Researcher: The target is a methyltransferase family protein from Paenibacillus taihuensis: MKAMYRNIHRVLKTGGYSVMFDVHPFMRPFSGEAGTLEVVKPYDKTGPIGDVPRYRWRVQDFVNAIVSSGLSLARLEEMYAVDGTFWVDESDDDVKQPSQAELDSYCDWKSNPLAALPQWLAVRSVK

The starting binder is a 72-residue minibinder: LKPRSSGDNIIIIVIDRVKKGGKYDPKNRILFLNQKLPKEEKRKILEKFVEKVSKGNRKQLRKVLKKEVLGE

Structure prediction before any mutation:
């Protein structure tokens, strides 16, 4: 993470900016099954995870990497999913697809408590 | 049901005023884009980049890029 933002700082001109976009870190502790808040890992277990490995950075990890690189944090935006397809694995042909009514319910926090938290993070950094 | 959150893509768009038009680094999933390009050229480059991302991220990513890069 820090090395990536150091490289971004090196290649940007003064007044240049970058935008990072990812699944919101608040989603990572949960299994991600619609309708449940099943916790499967601590928020601060950032990695390495698995053999690849993968990382699950926190909001603070992005912010601190930006600032330590010499970039300015210009904007951070926490966004909700545009529709219920966020909770659907489109690559699984063996799984019956949710109805439109089920998809709509996934965006209702009273039906799907994960919808009470943001699904996406965008971060703008400026040189 | 397997949720989209199992996918793990950090998508970084570096807006740079150097002479390069657009360059994609697939290893790091970074698009380098020349901010001074005409808007329609930027749109074409961004759409090609969106097509390289997993299908489930494309709708949200288009929305973000329209706002942050194209000013729409």
């Amino acid at each position: 993470m820090k090395a990536m933002y150091r490289n971004i700082h090196r290649v940007l001109k003064t007044g240049g900016y970058s935008v990072m976009f990812d699944v919101h870190p608040f989603m990572r502790p949960f299994s991600g099954e619609a309708g449940t808040l099943e916790v499967v890992k601590p928020y601060d277990k950032t990695g390495p995870i698995g053999d690849v490995p993968r990382y699950r950075w926190r909001v603070q990890d992005f912010v601190n990497a930006i600032v330590s690189s010499g970039l300015s944090l210009a904007r951070l935006e926490e966004m909700y999913a545009v529709d219920g397809t966020f909770w659907v694995d489109e690559s699984d042909d063996d799984v019956k697809q949710p109805s439109q009514a089920e998809l709509d319910s996934y965006c209702d926090w009273k039906s799907n408590p994960l919808a009470a938290l943001p699904q996406w993070l965008a971060v703008r950094s400026v040189k | 049901l397997k949720p989209r959150s199992s996918g793990d893509n950090i998508i970084i768009i570096v807006i740079d005023r150097v002479k390069k038009g657009g360059k994609y680094d697939p290893k790091n999933r970074i698009l380098f884009l020349n901010q001074k390009l005409p808007k329609e050229e930027k749109r074409k480059i961004l759409e090609k980049f969106v097509e390289k991302v997993s299908k489930g991220n494309r709708k949200q990513l288009r929305k973000v890029l329209k706002k942050e890069v194209l000013g729409e």

Where do they meet?

Modeller: Every structure and outcome here comes from prediction, with nothing measured experimentally. The binder's first strand pairs with the target strand carrying Y17, V19 and F21. Its second helix lies over target F21, M79 and W120, ending near the charged R75, E77 and R124. Its opening loop reaches target R28 and the stretch from F86 to E90. This design is our first baseline.

Researcher: What does I12→V/L61→I do? Binder I12 rests against target M4 and M20, and L61 against F21.

Modeller: Predicted binding is about the same, so the baseline stays. I61 still touches F21, and V12 makes a backbone hydrogen bond with target V19. The strand pairing appears to slip by one residue, with binder I10 replacing I11 opposite F21.

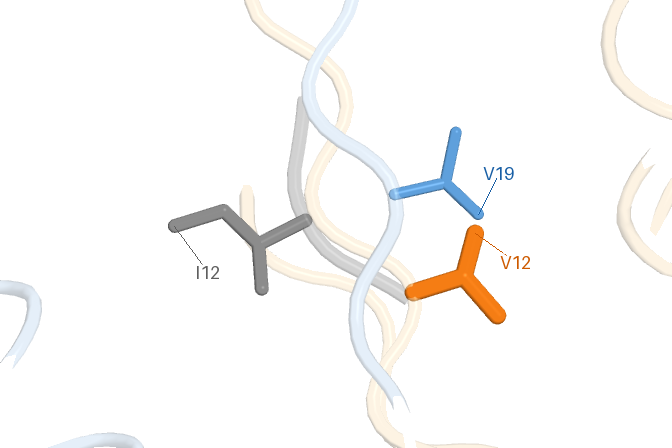
I12→V near target V19, with the old binder overlaid on the new pose, the old side chain gray, the new one orange and target residues blue. In every panel, a dashed line is a polar contact in that particular model; the text goes by what most predictions agree on, which may be fewer bonds.

Researcher: And D16→E, where the loop aspartate touches target L12?

Modeller: The modelled interaction is essentially unchanged. E16 only grazes target V11, so the longer acid seems to find no useful partner.

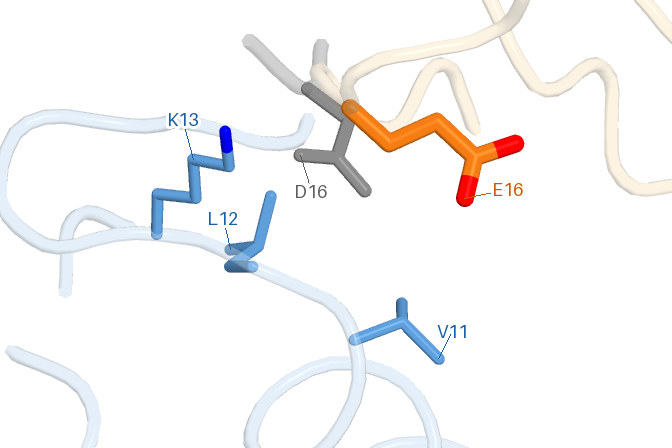
D16→E beside target V11, L12 and K13.

Researcher: What about I12→V alone, shortening the side chain against target M4 and M20?

Modeller: It is an equally good predicted binder. V12 again trades that packing for a backbone bond to V19, and the two may roughly cancel.

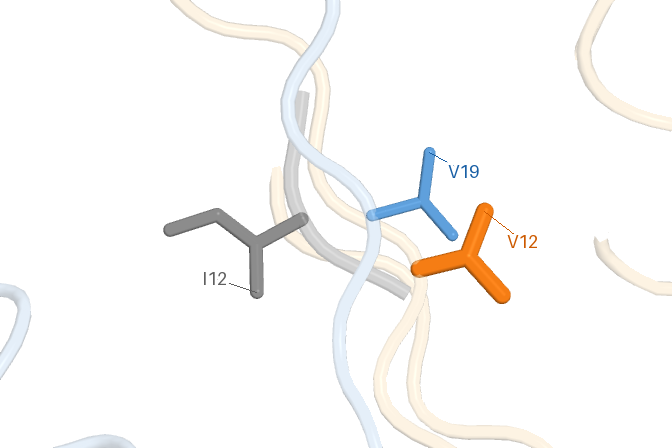
I12→V near target V19, with the old binder overlaid on the new pose.

Researcher: Binder K59 touches target V82 and forms a salt bridge with D83. How does K59→E fare?

Modeller: By the model, it is about as likely to bind. E59 loses the bridge and hardly reaches V82, suggesting that this charge pair contributes little.

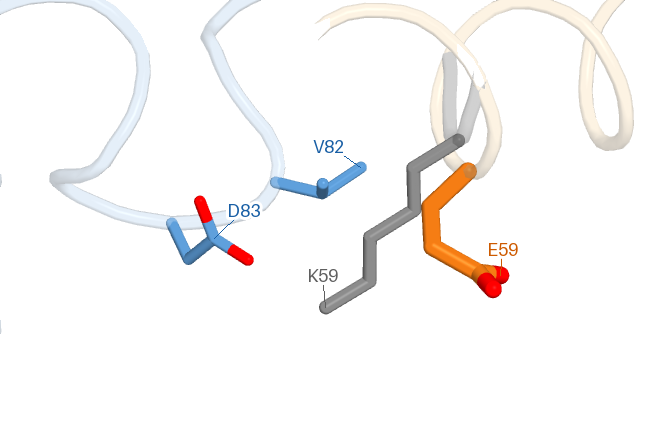
K59→E with target V82 and D83.

Researcher: Take D8→S/D16→Y. Binder D8 pairs with target R56, and D16 touches L12.

Modeller: Expected binding holds level, and the baseline is still the starting design. S8 only brushes R56, while Y16 lies against target V11 and L12. Either both edits matter little, or the added packing offsets the lost salt bridge.

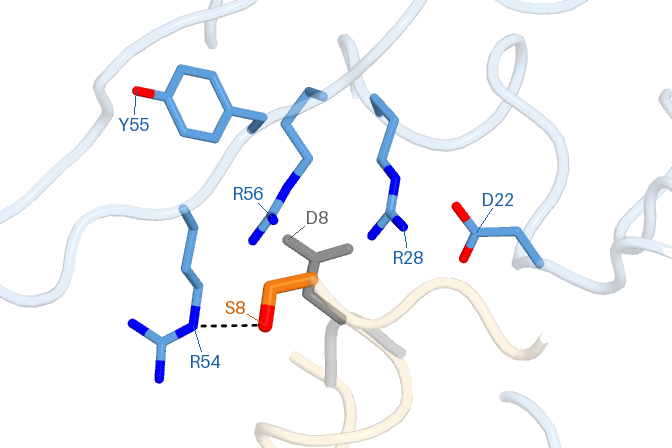
D8→S among target D22, R28, R54 and R56.

Researcher: What about G7→N/E68→W? Binder G7's backbone bonds to target R28. E68 touches V19, bonds to Y17 through its backbone and bridges to R75 and R124, but sits near the acidic E77.

Modeller: This candidate is a better predicted binder and becomes the baseline. N7 has no stable contact. W68 spreads over target V19, R75, L76, E77, A122, V123 and R124, and its backbone bonds to R124. A broad ring can cover both nonpolar residues and the stems of charged side chains, without repelling E77. That makes W68 the likelier cause, though neither edit is tested alone.

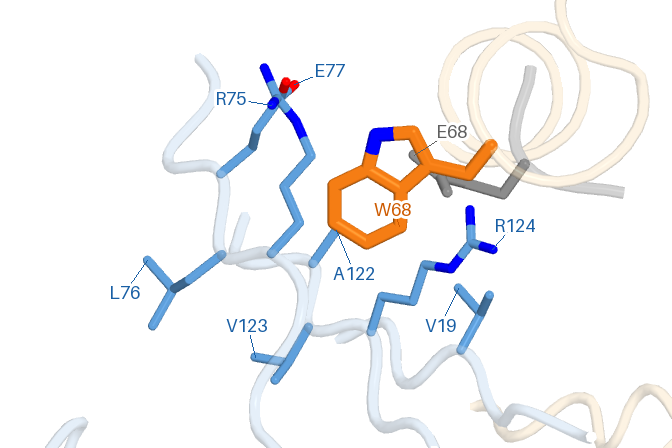
E68→W with target V19, R75, E77, A122 and R124.

Researcher: Binder N57, in the second helix, touches target W120. What comes of N57→I?

Modeller: The modelled interaction is no stronger or weaker. I57 reaches target F21 as well as W120, but that added contact is not enough to displace the baseline.

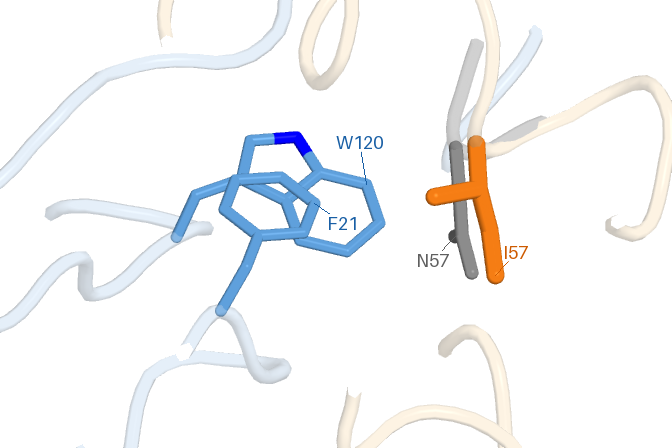
N57→I beside target F21 and W120.

Researcher: And I13→V/V14→G in the strand? Binder I13 has a backbone bond with target V19, and V14 rests on L12.

Modeller: The candidate is expected to bind about as well. V13 now touches target I8 and L12, and G14 bonds backbone to backbone with Y17. The strand seems able to rearrange, replacing what it loses.

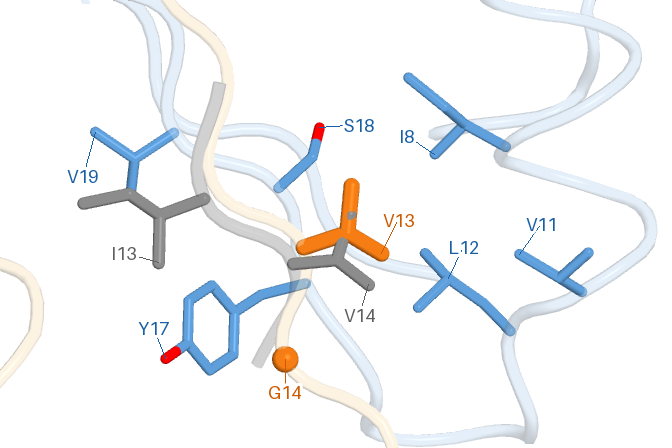
I13→V/V14→G with target I8, L12, Y17 and V19.

Researcher: What if the asparagine against target W120 changes by N57→M?

Modeller: The modelled interaction gets stronger, and M57 joins the baseline. It lies against target F21 and W120, while binder W68 gains a backbone bond to Y17. Isoleucine reaches the same rings without benefit, so hydrophobicity alone is not the explanation. Methionine's flexible, unbranched chain probably fits them better, and it also suits a helix.

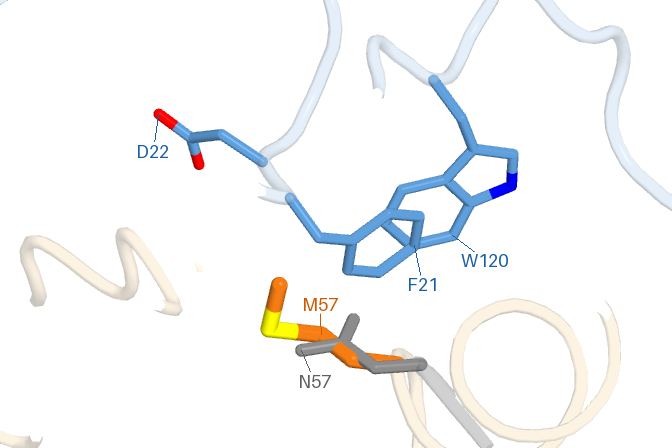
N57→M with target F21, D22 and W120.

Researcher: Consider S6→R/R17→L. These binder loop residues only graze the target, S6 at R54 and R17 at K13.

Modeller: It is a poorer predicted binder, so we keep the baseline. R6 touches target V23 and F86 and makes a backbone bond to R28, while L17 hardly meets anything. However, binder D16 loses its hold on L12 and K13, and W68 its bond to Y17. Those losses may outweigh the gains, but the blame cannot be divided between the edits.

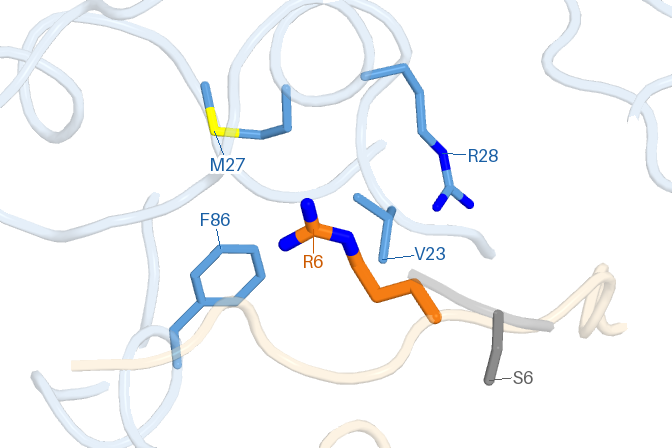
S6→R near target V23, R28 and F86, with the old binder overlaid on the new pose.

Researcher: How about K63→I/K67→P? Binder K63 brushes target V82, and K67 bridges to E77 while lying near the positive R75.

Modeller: This one is less likely to bind, by the model, and is dropped. I63 settles against V82, but P67 has no lasting contact, and binder I10 and V14 lose packing. Proline lacks the backbone hydrogen a helix needs, so it may distort the turn beside W68, although the pair leaves that uncertain.

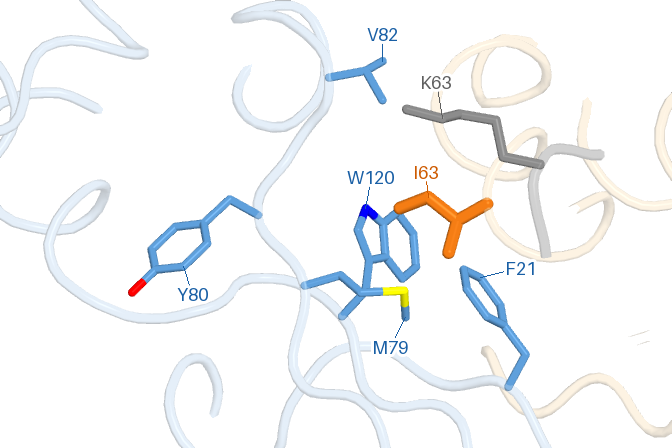
K63→I with target M79, Y80 and V82.

Researcher: And D8→N/D16→E? In this baseline, binder D8 skims target R54 and R56, while D16 touches L12 and K13 and bonds to K13's backbone.

Modeller: It is expected to be a weaker binder. N8 only grazes target D22 and R28, E16 scarcely reaches K13, and binder W68 loses its bond to Y17. D16→E makes no difference on the starting design, but here it has a hydrogen bond to lose. That, or removing a negative charge near the arginines, could explain the decline.

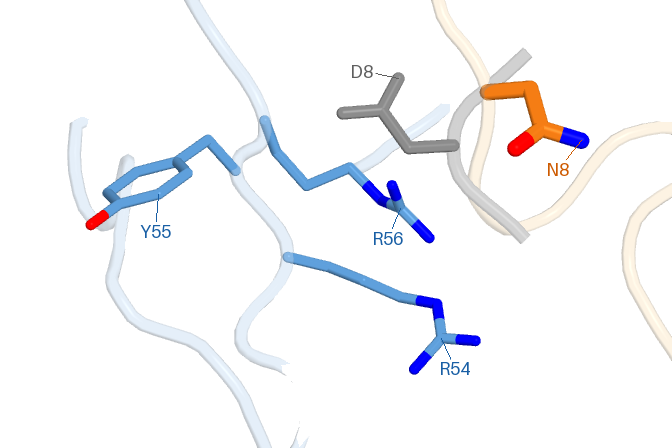
D8→N beside target R54, Y55 and R56.

Researcher: Binder Q60 sits against target F21, M79 and W120. What does Q60→E do?

Modeller: The modelled interaction gets much weaker. E60 leaves F21 and M79 for target A81 and V82, hydrogen bonding to W120 and V82's backbone. Binder I10 and I11 also lose packing. Glutamate is nearly the same shape as glutamine, so the likely problem is the cost of burying a charge in this nonpolar patch.

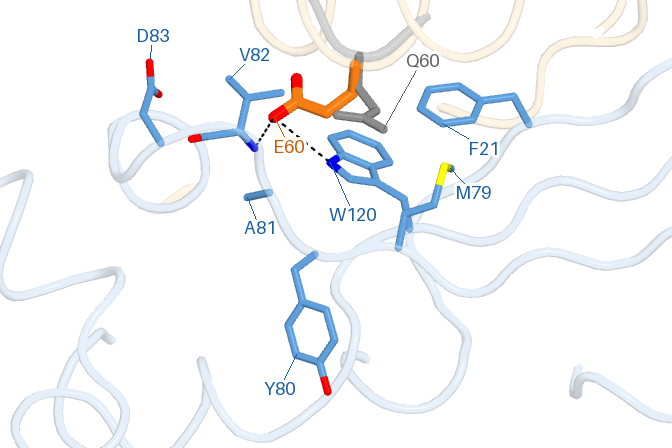
Q60→E among target F21, M79, V82 and W120.

Researcher: What about K55→D/L61→I? Binder K55 is just within reach of target E90, and L61 lies on F21.

Modeller: The candidate is a poorer predicted binder. I61 keeps its contact, but D55 puts a negative charge near E90, and binder I11 and V14 lose packing. Since L61→I is tolerated in an earlier pair, repulsion is the more plausible cause, though it is not isolated.

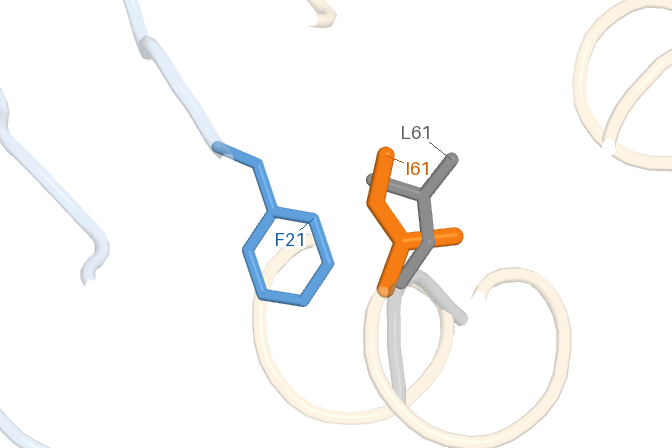
L61→I beside target F21.

Researcher: Then K55→N/K67→Q, replacing the lysine near target E90 and the one bridging to E77?

Modeller: Predicted binding stays level, as does the baseline. N55 hydrogen bonds to E90, while Q67 gives up the bridge and merely brushes target R75. Neither lysine looks essential, which fits the idea that aspartate and proline bring problems of their own.

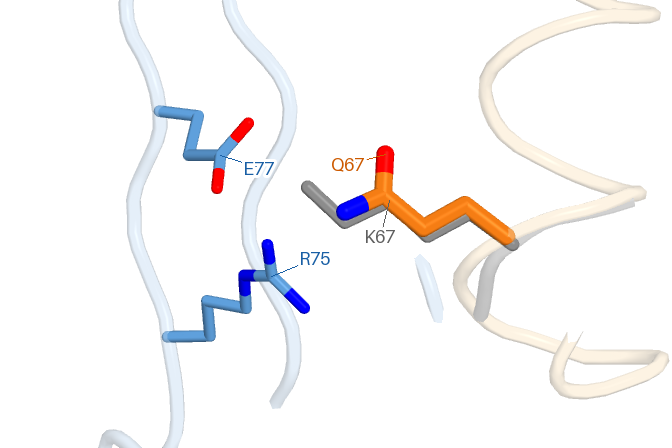
K67→Q with target R75 and E77.

Researcher: What happens with I10→V/I12→V? Binder I10 touches target M20, D22 and F62, and I12 touches M4 and M20.

Modeller: This is expected to be a stronger binder, and it becomes the baseline. V10 and V12 take over the backbone bonds to target F21 and V19 from binder I11 and I13, shifting the pairing by one residue. V10 also rests on F21, binder N9 meets M20 and D22, and N7 bonds to R28. Valine suits strands, and the pair may seat this alignment better. Still, a similar slip earlier brings no gain, I12→V alone is neutral on the starting design, and I10→V is never tested alone.

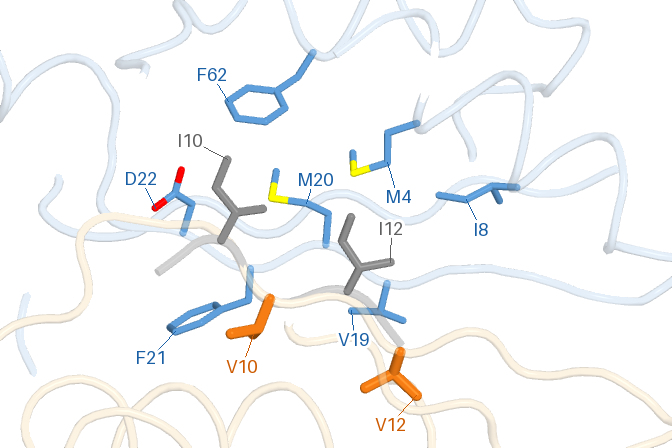
I10→V/I12→V with target M4, V19, M20, F21 and F62.

Researcher: Binder R4, in the opening loop, now has no persistent target contact. How does R4→P fare?

Modeller: The model makes it less likely to bind, so R4 stays. P4 gains a contact with target R54, which does not explain the decline. Proline may restrict the loop unfavorably.

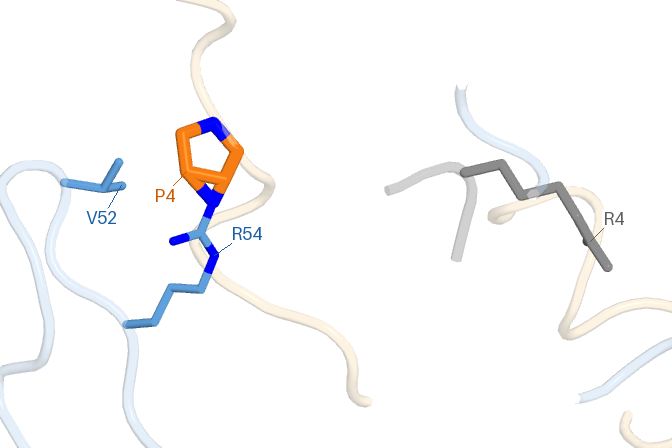
R4→P near target V52 and R54, with the old binder overlaid on the new pose.

Researcher: And P3→K, at a binder position also lacking a steady contact?

Modeller: The modelled interaction is much the same, and the baseline stands. K3 finds no regular partner either, so this position probably contributes little.

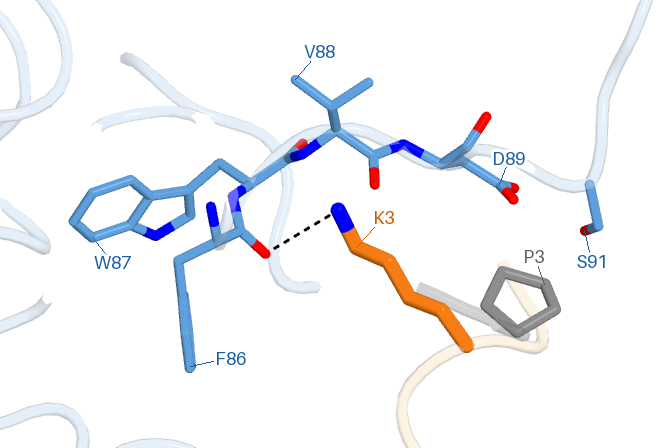
P3→K with target F86, W87 and D89.

Researcher: Which design is best overall?

Modeller: The one carrying G7→N/I10→V/I12→V/N57→M/E68→W, a far better predicted binder than the start, with a confidently modelled interface: LKPRSSNDNVIVIVIDRVKKGGKYDPKNRILFLNQKLPKEEKRKILEKFVEKVSKGMRKQLRKVLKKWVLGE

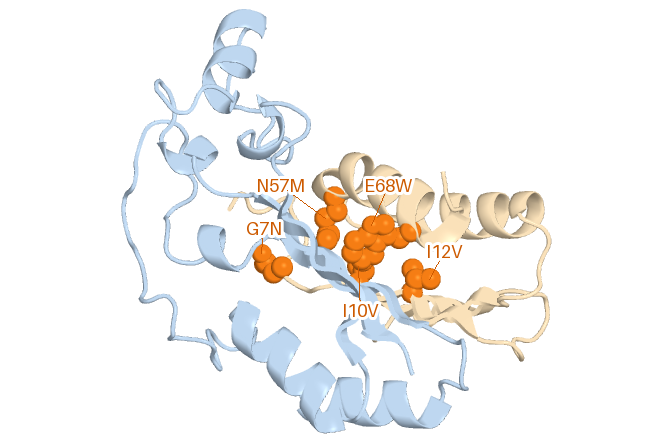
The whole final complex, with the target pale blue, the binder pale orange and side chains that differ from the start as orange spheres.

Researcher: So what does this target want from a binder?

Modeller: The predictions favor a paired strand alongside a well-packed helix. In the strand, binder V10, V12 and V14 make backbone bonds with target F21, V19 and Y17, while the intervening isoleucines face the target helix around M4, I8 and V11.

In the binder's helix, they favor flexible methionine at 57 and neutral glutamine at 60 against target F21 and W120, with nonpolar L61 and V64 also covering F21. Tryptophan at 68 appears to suit the surface between target V19, R75 and R124. The salt bridges from binder 59 and 67 look dispensable.

Above all, the predictions argue against an acid at binder 60. They also disfavor proline at 4 and, less certainly because the edits come in pairs, proline at 67 and aspartate at 55.